# Fitting a helical minibinder to a PilZ domain

Let's begin with an arginine. It sits on a loop of our target, a PilZ domain-containing protein from Gammaproteobacteria, and places a positive charge beside a largely nonpolar surface of loops and strands.

Here is the target: MLESSNHRKFARMSAECEMEFYHPGTNEKGTAHSINLSAAGILFRTKEKLSQGSSLEISVKPVNPITPPLNALIEVIRVVSVEDGEYEVAATIEGIKGT

And here is our starting binder, 80 residues long: SAELRRQNRELKKAAVREAEKAMRAILATSDEDVKDRIIDDFKRAARKLKRATKKVGGDLKEFSLITTYFLIQVEFVALQ

Here is the predicted structure of the unmutated complex.
Amino acid sequence: MLESSNHRKFARMSAECEMEFYHPGTNEKGTAHSINLSAAGILFRTKEKLSQGSSLEISVKPVNPITPPLNALIEVIRVVSVEDGEYEVAATIEGIKGT
Amino acid sequence: SAELRRQNRELKKAAVREAEKAMRAILATSDEDVKDRIIDDFKRAARKLKRATKKVGGDLKEFSLITTYFLIQVEFVALQ
């Protein structure tokens, strides 16, 4: 099988973490706060209107300095306008860097 | 006390080492049953470290966040 037949329930982290995202090709940086995170994907909130289907690099910064940041490649699946001029973004994790 | 705070920091470092060990072991196999056992071993190690964290007066909520964060990474590596 080309993909894992894994039916594991993935752990989910619902604690808000600061994160950054980077647009490919320009190195322009944006900021966000995660809402939840699992091996399958990430939900986050940001003031920047991202586009469905876009690919980004992200860095999720845990509060504790001993814990290294999670650096990942994501693909934006859905963008929903929410209050305070912000956007809720759902994305899949396509790869984790630094493993 | 200063000694308990030191022990607490070492327990957090131990969680990091356990996660790294798990990810290396997962990358060394293509057997999905072996990957599942490695994930379970990490969960057990994290529970042992959480109990030790309680004994030294560490922040259990913080420790659980750290180990959940690593578990997510271990699970992602197992998907690859």

Every structure we discuss is predicted, and every binding outcome is computed from those structures rather than measured.

That arginine, target R8, forms salt bridges with E32 and D36 on the binder's second helix. Most other contacts come from the third helix, home to every position we change from 62 onward. Changes are always in the binder, and we compare each mutant with the baseline, the best design so far.

## T68V and A78Y

T68 rests against target M13, while A78 grazes target R8. Following T68V and A78Y, the binder is predicted to bind more weakly. No reliable complex emerges, so we cannot tell whether the lost hydroxyl or the added ring is responsible.

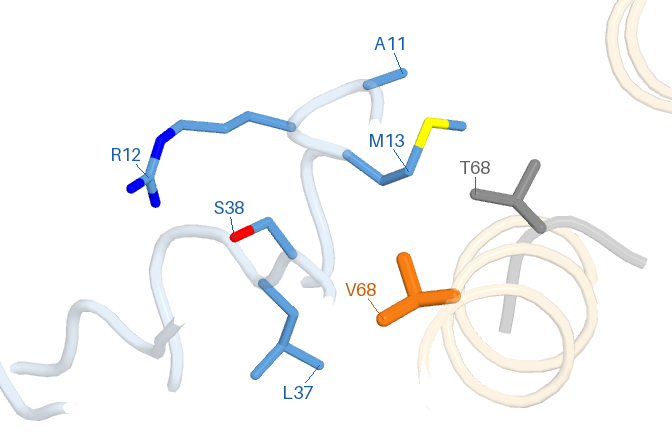
T68V near target A11, M13 and L37, with the old side chain gray, the new one orange and target residues blue. Dashes in these pictures mark polar contacts in a single prediction; the discussion ignores those that don't recur across predictions.

## K35Q and F70G

K35, on the second helix, brushes target R8, and F70 lies against target T67 and P68. The K35Q, F70G mutant is predicted to bind about as tightly as the baseline. Neither new residue keeps a steady contact, and the E32 salt bridge goes too, so both ring and bridge seem dispensable here. A tie leaves our baseline unchanged.

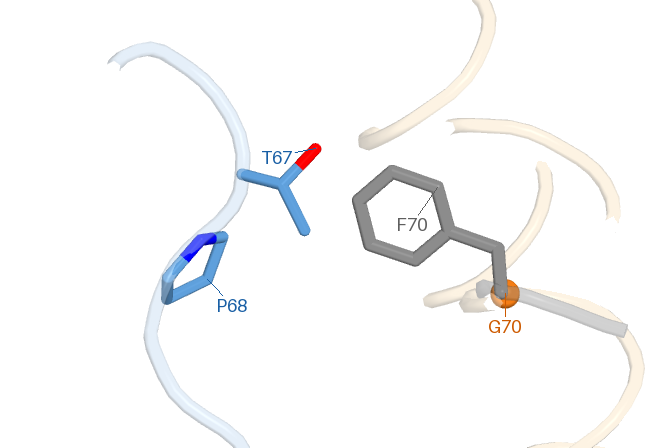
F70G beside target T67 and P68.

## Y69R and A78L

Y69 nestles among target M13, P62, T67 and L70, hydrogen bonding to the target backbone at V60, P68 and L70. A78 hardly reaches the target. Should the binder carry Y69R and A78L, its affinity is expected to fall. Its placement becomes uncertain. A flexible, charged arginine may be a poor substitute for an enclosed ring, though A78L could contribute.

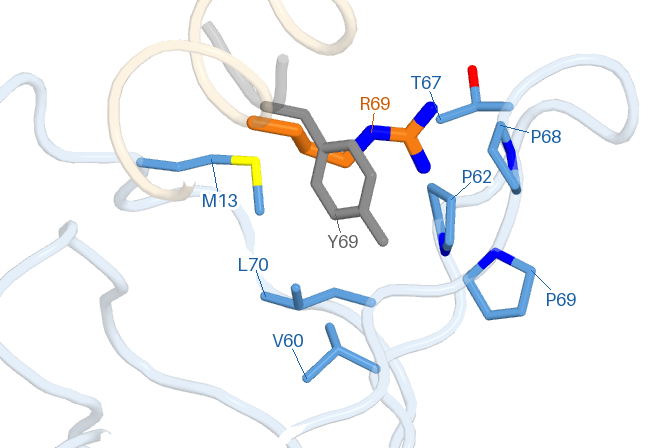
Y69R, laid onto the baseline's pose, among target M13, P62, T67 and L70.

## I72M and E75I

I72 sits among target A11, M13, L37 and S38. E75 touches target F10 and A11, hydrogen bonding to the latter's backbone. Against the baseline, the I72M, E75I mutant loses on predicted affinity, with no dependable bound arrangement. Isoleucine's side chain cannot make that hydrogen bond, which is one possible cause.

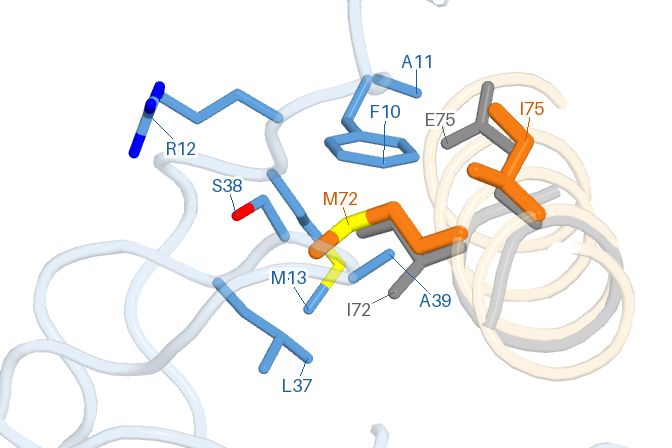
I72M and E75I, overlaid on the baseline's pose, near target F10, A11 and L37.

## Y69H

Now Y69H puts a smaller ring where tyrosine meets target M13, P62, T67 and L70. The computed consequence for complex formation is little difference. Histidine keeps the first three contacts without the backbone hydrogen bonds, suggesting that ring packing suffices here.

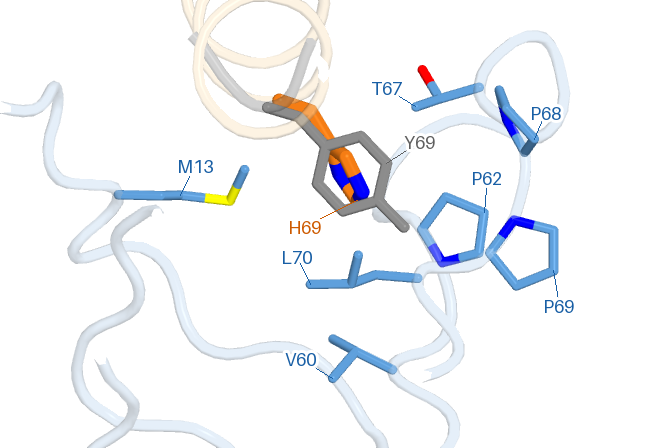
Y69H among target M13, P62, T67 and L70.

## F76A

F76 covers target A39, I93, G95 and I96. Following F76A, modelled binding is weaker, and the binder has no well-defined position. In this particular sequence, the remaining contacts apparently cannot make up for the lost nonpolar surface.

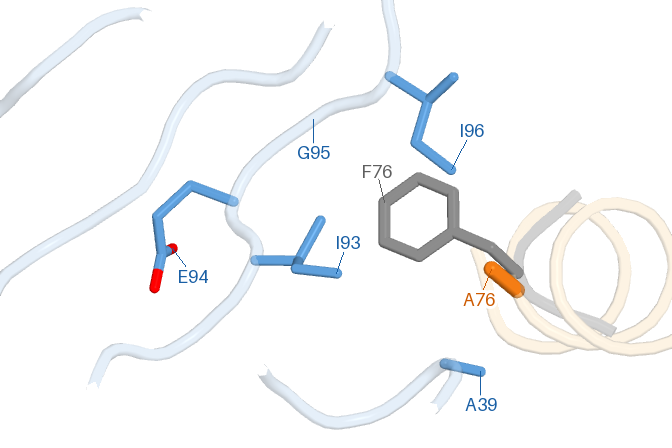
F76A, placed on the baseline's pose, facing target A39, I93 and I96.

## L71F

L71 leans on target A11. Taken alone, L71F is predicted to bind less tightly than the baseline. We get no trustworthy contacts to inspect, but a rigid ring may fit this spot less easily than leucine.

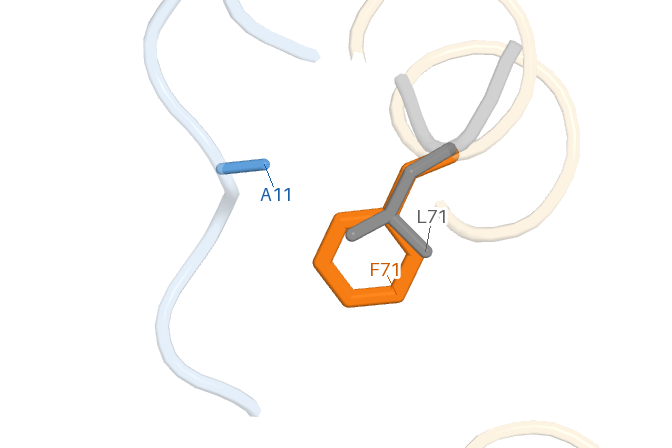
L71F next to target A11.

## I72F and Q73I

I72 reaches the target strand at L37 and S38, and its neighbour Q73 touches target L70. Should the binder carry I72F and Q73I, its predicted affinity drops. The complex is left unresolved. Crowding at 72 is plausible, although we cannot separate the changes.

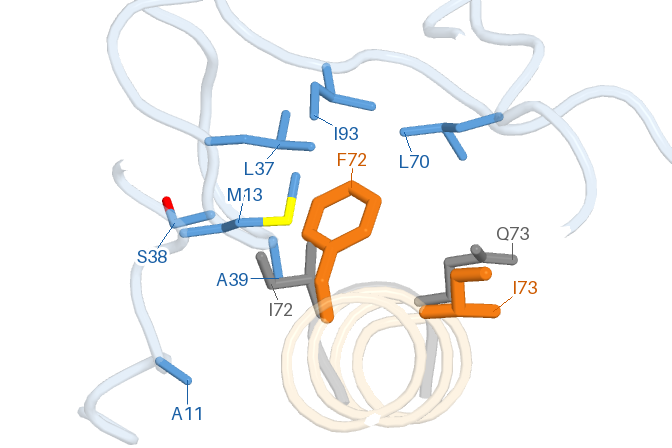
I72F and Q73I with target M13, L37, S38 and L70.

## K35I, F76L and L79R

K35 skims target R8, F76 covers the patch around target I96, and L79 meets target F10 and A39. Against the baseline, the K35I, F76L, L79R mutant loses on computed affinity and finds no convincing placement. Bringing a charge to a nonpolar contact may hurt, but any of these changes could matter.

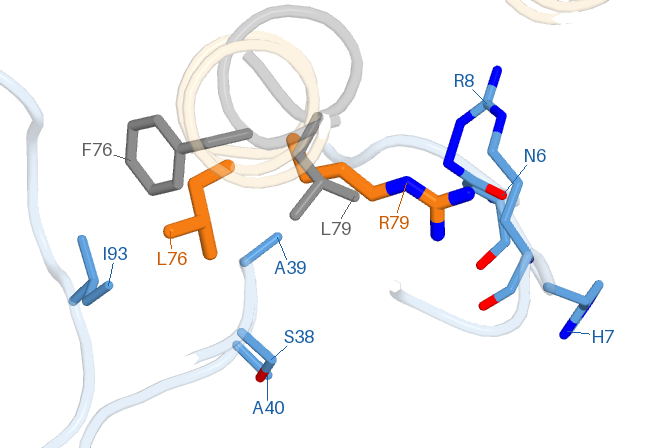
F76L and L79R, laid onto the baseline's pose, near target R8, A39 and I93.

## I72H

I72H changes only the residue lodged between target A11, M13, L37 and S38. For complex formation, the prediction is a loss, with no reliable bound geometry. A polar ring probably suits these mostly greasy surroundings less well than isoleucine.

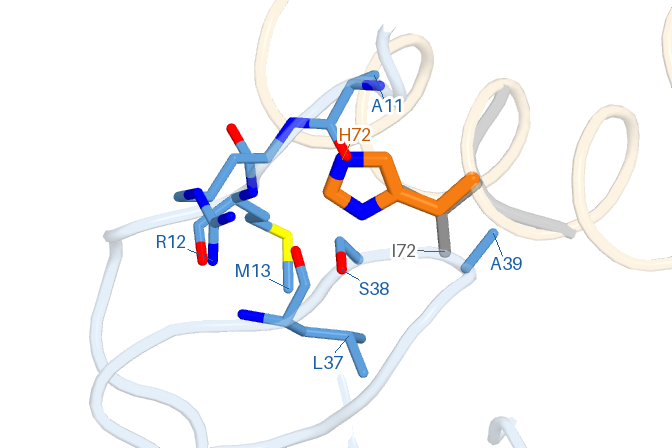
I72H, overlaid on the baseline's pose, among target A11, M13 and L37.

## R9A, L65Y and F76Y

R9, on the first helix, just reaches target I66. L65 touches target A15, and F76 lies over target G95 and its neighbours. Following R9A, L65Y and F76Y, the binder is predicted to bind about as strongly as before. Y65 adds target M13 and P62, and Y76 hydrogen bonds to the target backbone at E94 and G95. The contacts don't explain why these additions bring no gain.

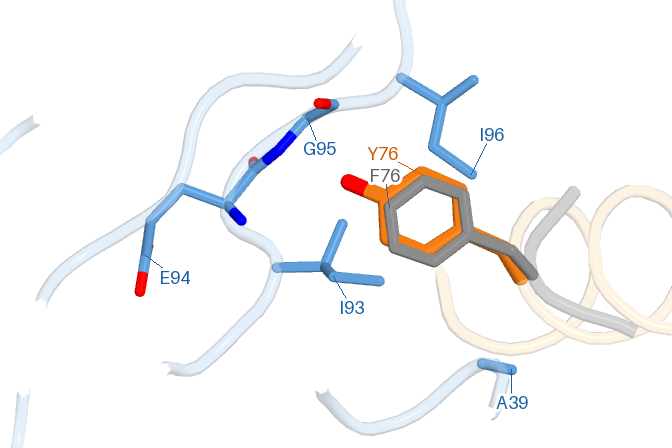
F76Y beside target A39, E94, G95 and I96.

## I66E

Binder I66 rests on target N64. On its own, I66E is expected to bind about as tightly as the baseline. Glutamate adds a hydrogen bond to target T67, but binder I39 loses target R8 and binder F70 loses target P68, so the effects may cancel.

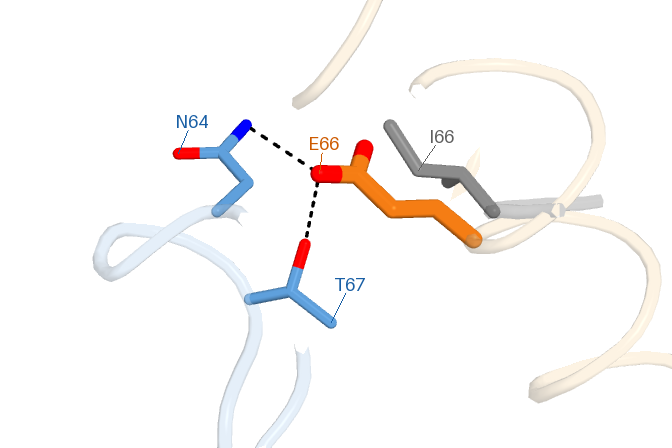
I66E with target N64 and T67.

## I66Q, Y69H and F76A

Still working from the starting design, we alter the residues facing target N64, the hollow by target P62, and the patch around target I96. Should the binder carry I66Q, Y69H and F76A, its predicted affinity rises sharply. This becomes our baseline.

Q66 hydrogen bonds to target T67, H69 bonds to the target backbone at P68 and L70, and A76 still touches target A39 and I96. The E32 salt bridge is lost. Remember that Y69H alone ties and F76A alone loses. Perhaps the smaller side chains let the helix settle differently alongside glutamine, but without I66Q by itself, the credit belongs to the combination.

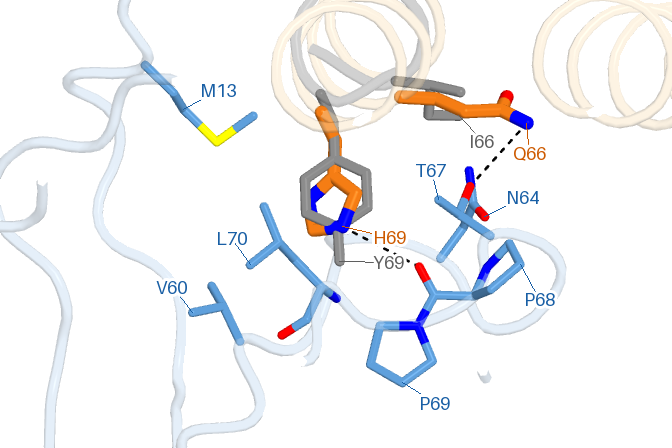
Y69H and I66Q near target N64, T67, P68 and L70.

## E62T and F70L

E62 hydrogen bonds to target N64, and F70 lies against target T67 and P68. Against the baseline, the E62T, F70L mutant wins on predicted affinity by a wide margin, and we carry both changes forward.

T62 now meets target V63, while binder L70 keeps target T67. The first helix also gains contacts, with R9 against target I66 and V16 against target I66 and P68. Together, the smaller residues may let this target loop lie closer to both helices.

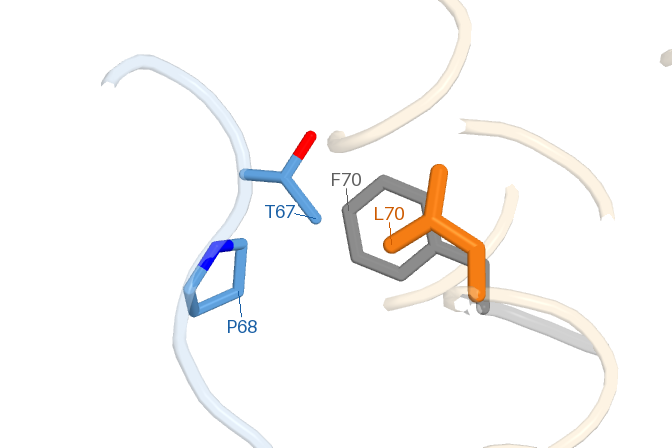
F70L beside target T67 and P68.

## I72W

I72W brings the largest side chain to isoleucine's place among target A11, M13, L37 and S38. The modelled consequence is a large loss of binding, with no credible complex. The space probably cannot accommodate tryptophan's double ring.

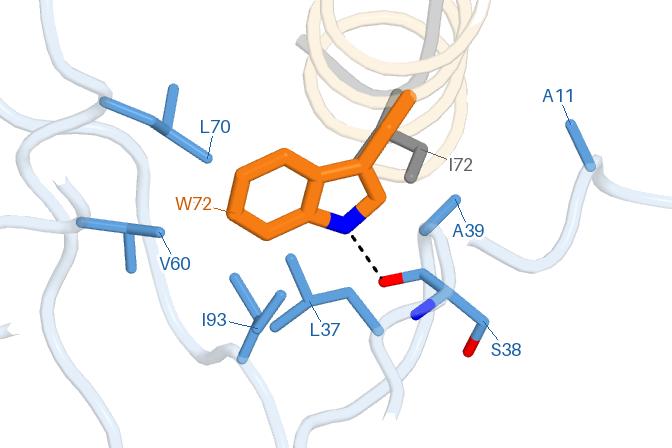
I72W among target A11, L37, S38 and V60.

## L70V and E75K

Binder L70 touches target T67, while E75 lies on target F10 and bonds to the backbone of target A11. Following L70V and E75K, predicted binding is far weaker, and the binder's position is unclear. Lysine cannot accept a hydrogen bond as glutamate does, which may explain this, though valine could share the blame.

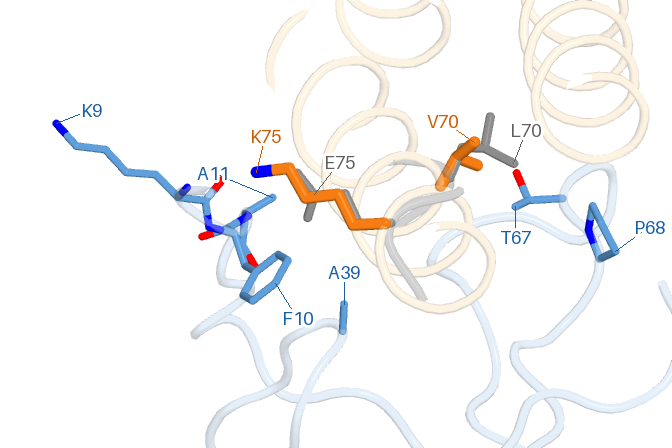
E75K and L70V, placed on the baseline's pose, near target F10, A11 and T67.

## M23F and L79Y

M23, on the first helix, has no consistent partner, and L79 contacts target F10, A39 and A40. The M23F, L79Y mutant is expected to bind about as tightly as the baseline, so we keep neither change. F23 remains unengaged. Y79 keeps target F10 and trades the alanines for a hydrogen bond to target R8, possibly an even exchange.

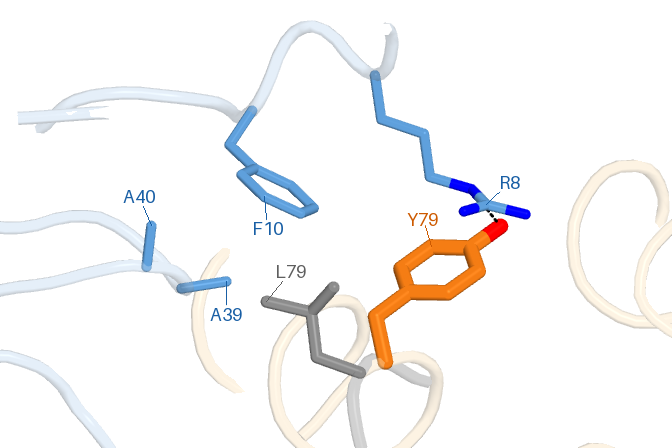
L79Y with target R8, F10, A39 and A40.

## Q73M

Q73 hydrogen bonds to the backbone of target P68 and touches target L70. Should the binder carry Q73M, its affinity is predicted to rise, and we adopt the change. Methionine gives up the bond but packs against both residues, while binder H69 and I72 also gain contact with target L70. A flexible, nonpolar chain seems to complete a hydrophobic cluster around that leucine.

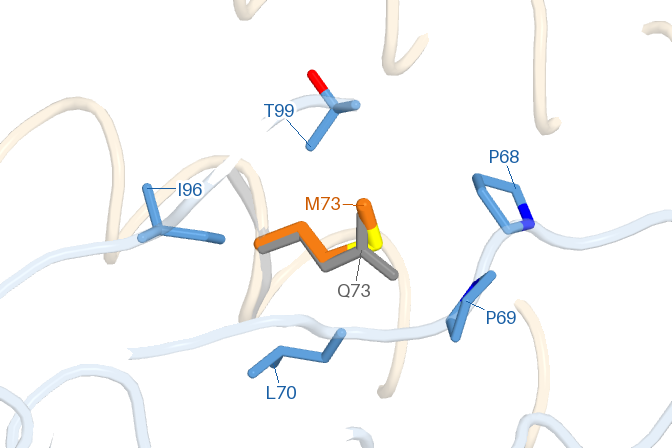
Q73M near target P68, L70 and I96.

## Q66N

Q66 lies against target T67 and hydrogen bonds to it. Against the baseline, Q66N loses on computed affinity. Asparagine offers the same amide on a chain one carbon shorter, and it only brushes the loop. Binder K13, L65 and Q80 lose contacts too. Reach probably matters for an amide here, and we keep glutamine.

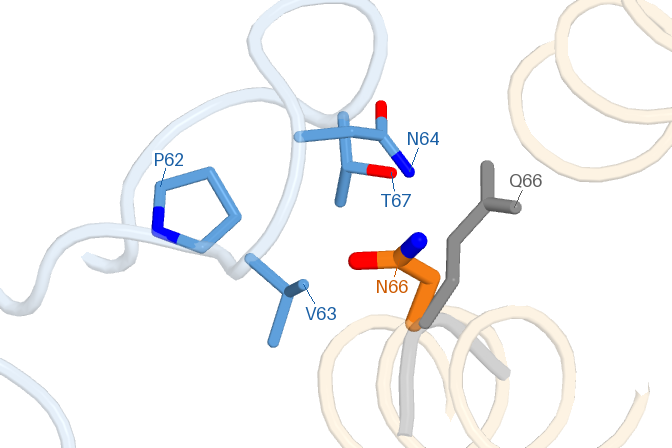
Q66N beside target P62, V63, N64 and T67.

## What this target asks of a binder

Our best design carries E62T, I66Q, Y69H, F70L, Q73M and F76A. It is predicted to bind far better than the start, with a confidently modelled interface.

Here is its sequence: SAELRRQNRELKKAAVREAEKAMRAILATSDEDVKDRIIDDFKRAARKLKRATKKVGGDLKTFSLQTTHLLIMVEAVALQ

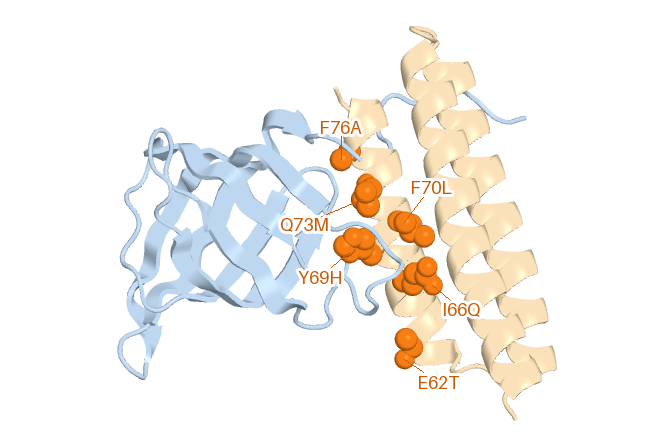
The whole final complex, with the target pale blue, the binder pale orange and side chains that differ from the start as orange spheres.

So what do the predictions favor? The third helix carries the interface. At its centre, they favor isoleucine at 72 against target M13 and L37, flanked by leucine at 71 and a flexible, nonpolar methionine at 73. Glutamate at 75 supplies a hydrogen bond to the backbone of target A11.

Along the target loop from P62 to P69, they favor a ring at binder position 69 and a polar side chain at 66 long enough to reach target T67. Smaller residues do well in combination: threonine at 62 with leucine at 70, and alanine at 76 with glutamine at 66 and histidine at 69. As for our opening arginine, the best design meets it with both E32 and D36, although the E32 bridge appears optional.

The predictions argue against rings at 71 or 72, a shortened amide at 66, and trimming 76 to alanine in isolation. More tentatively, since these changes come with others, they also disfavor positive charges at 69, 75 and 79.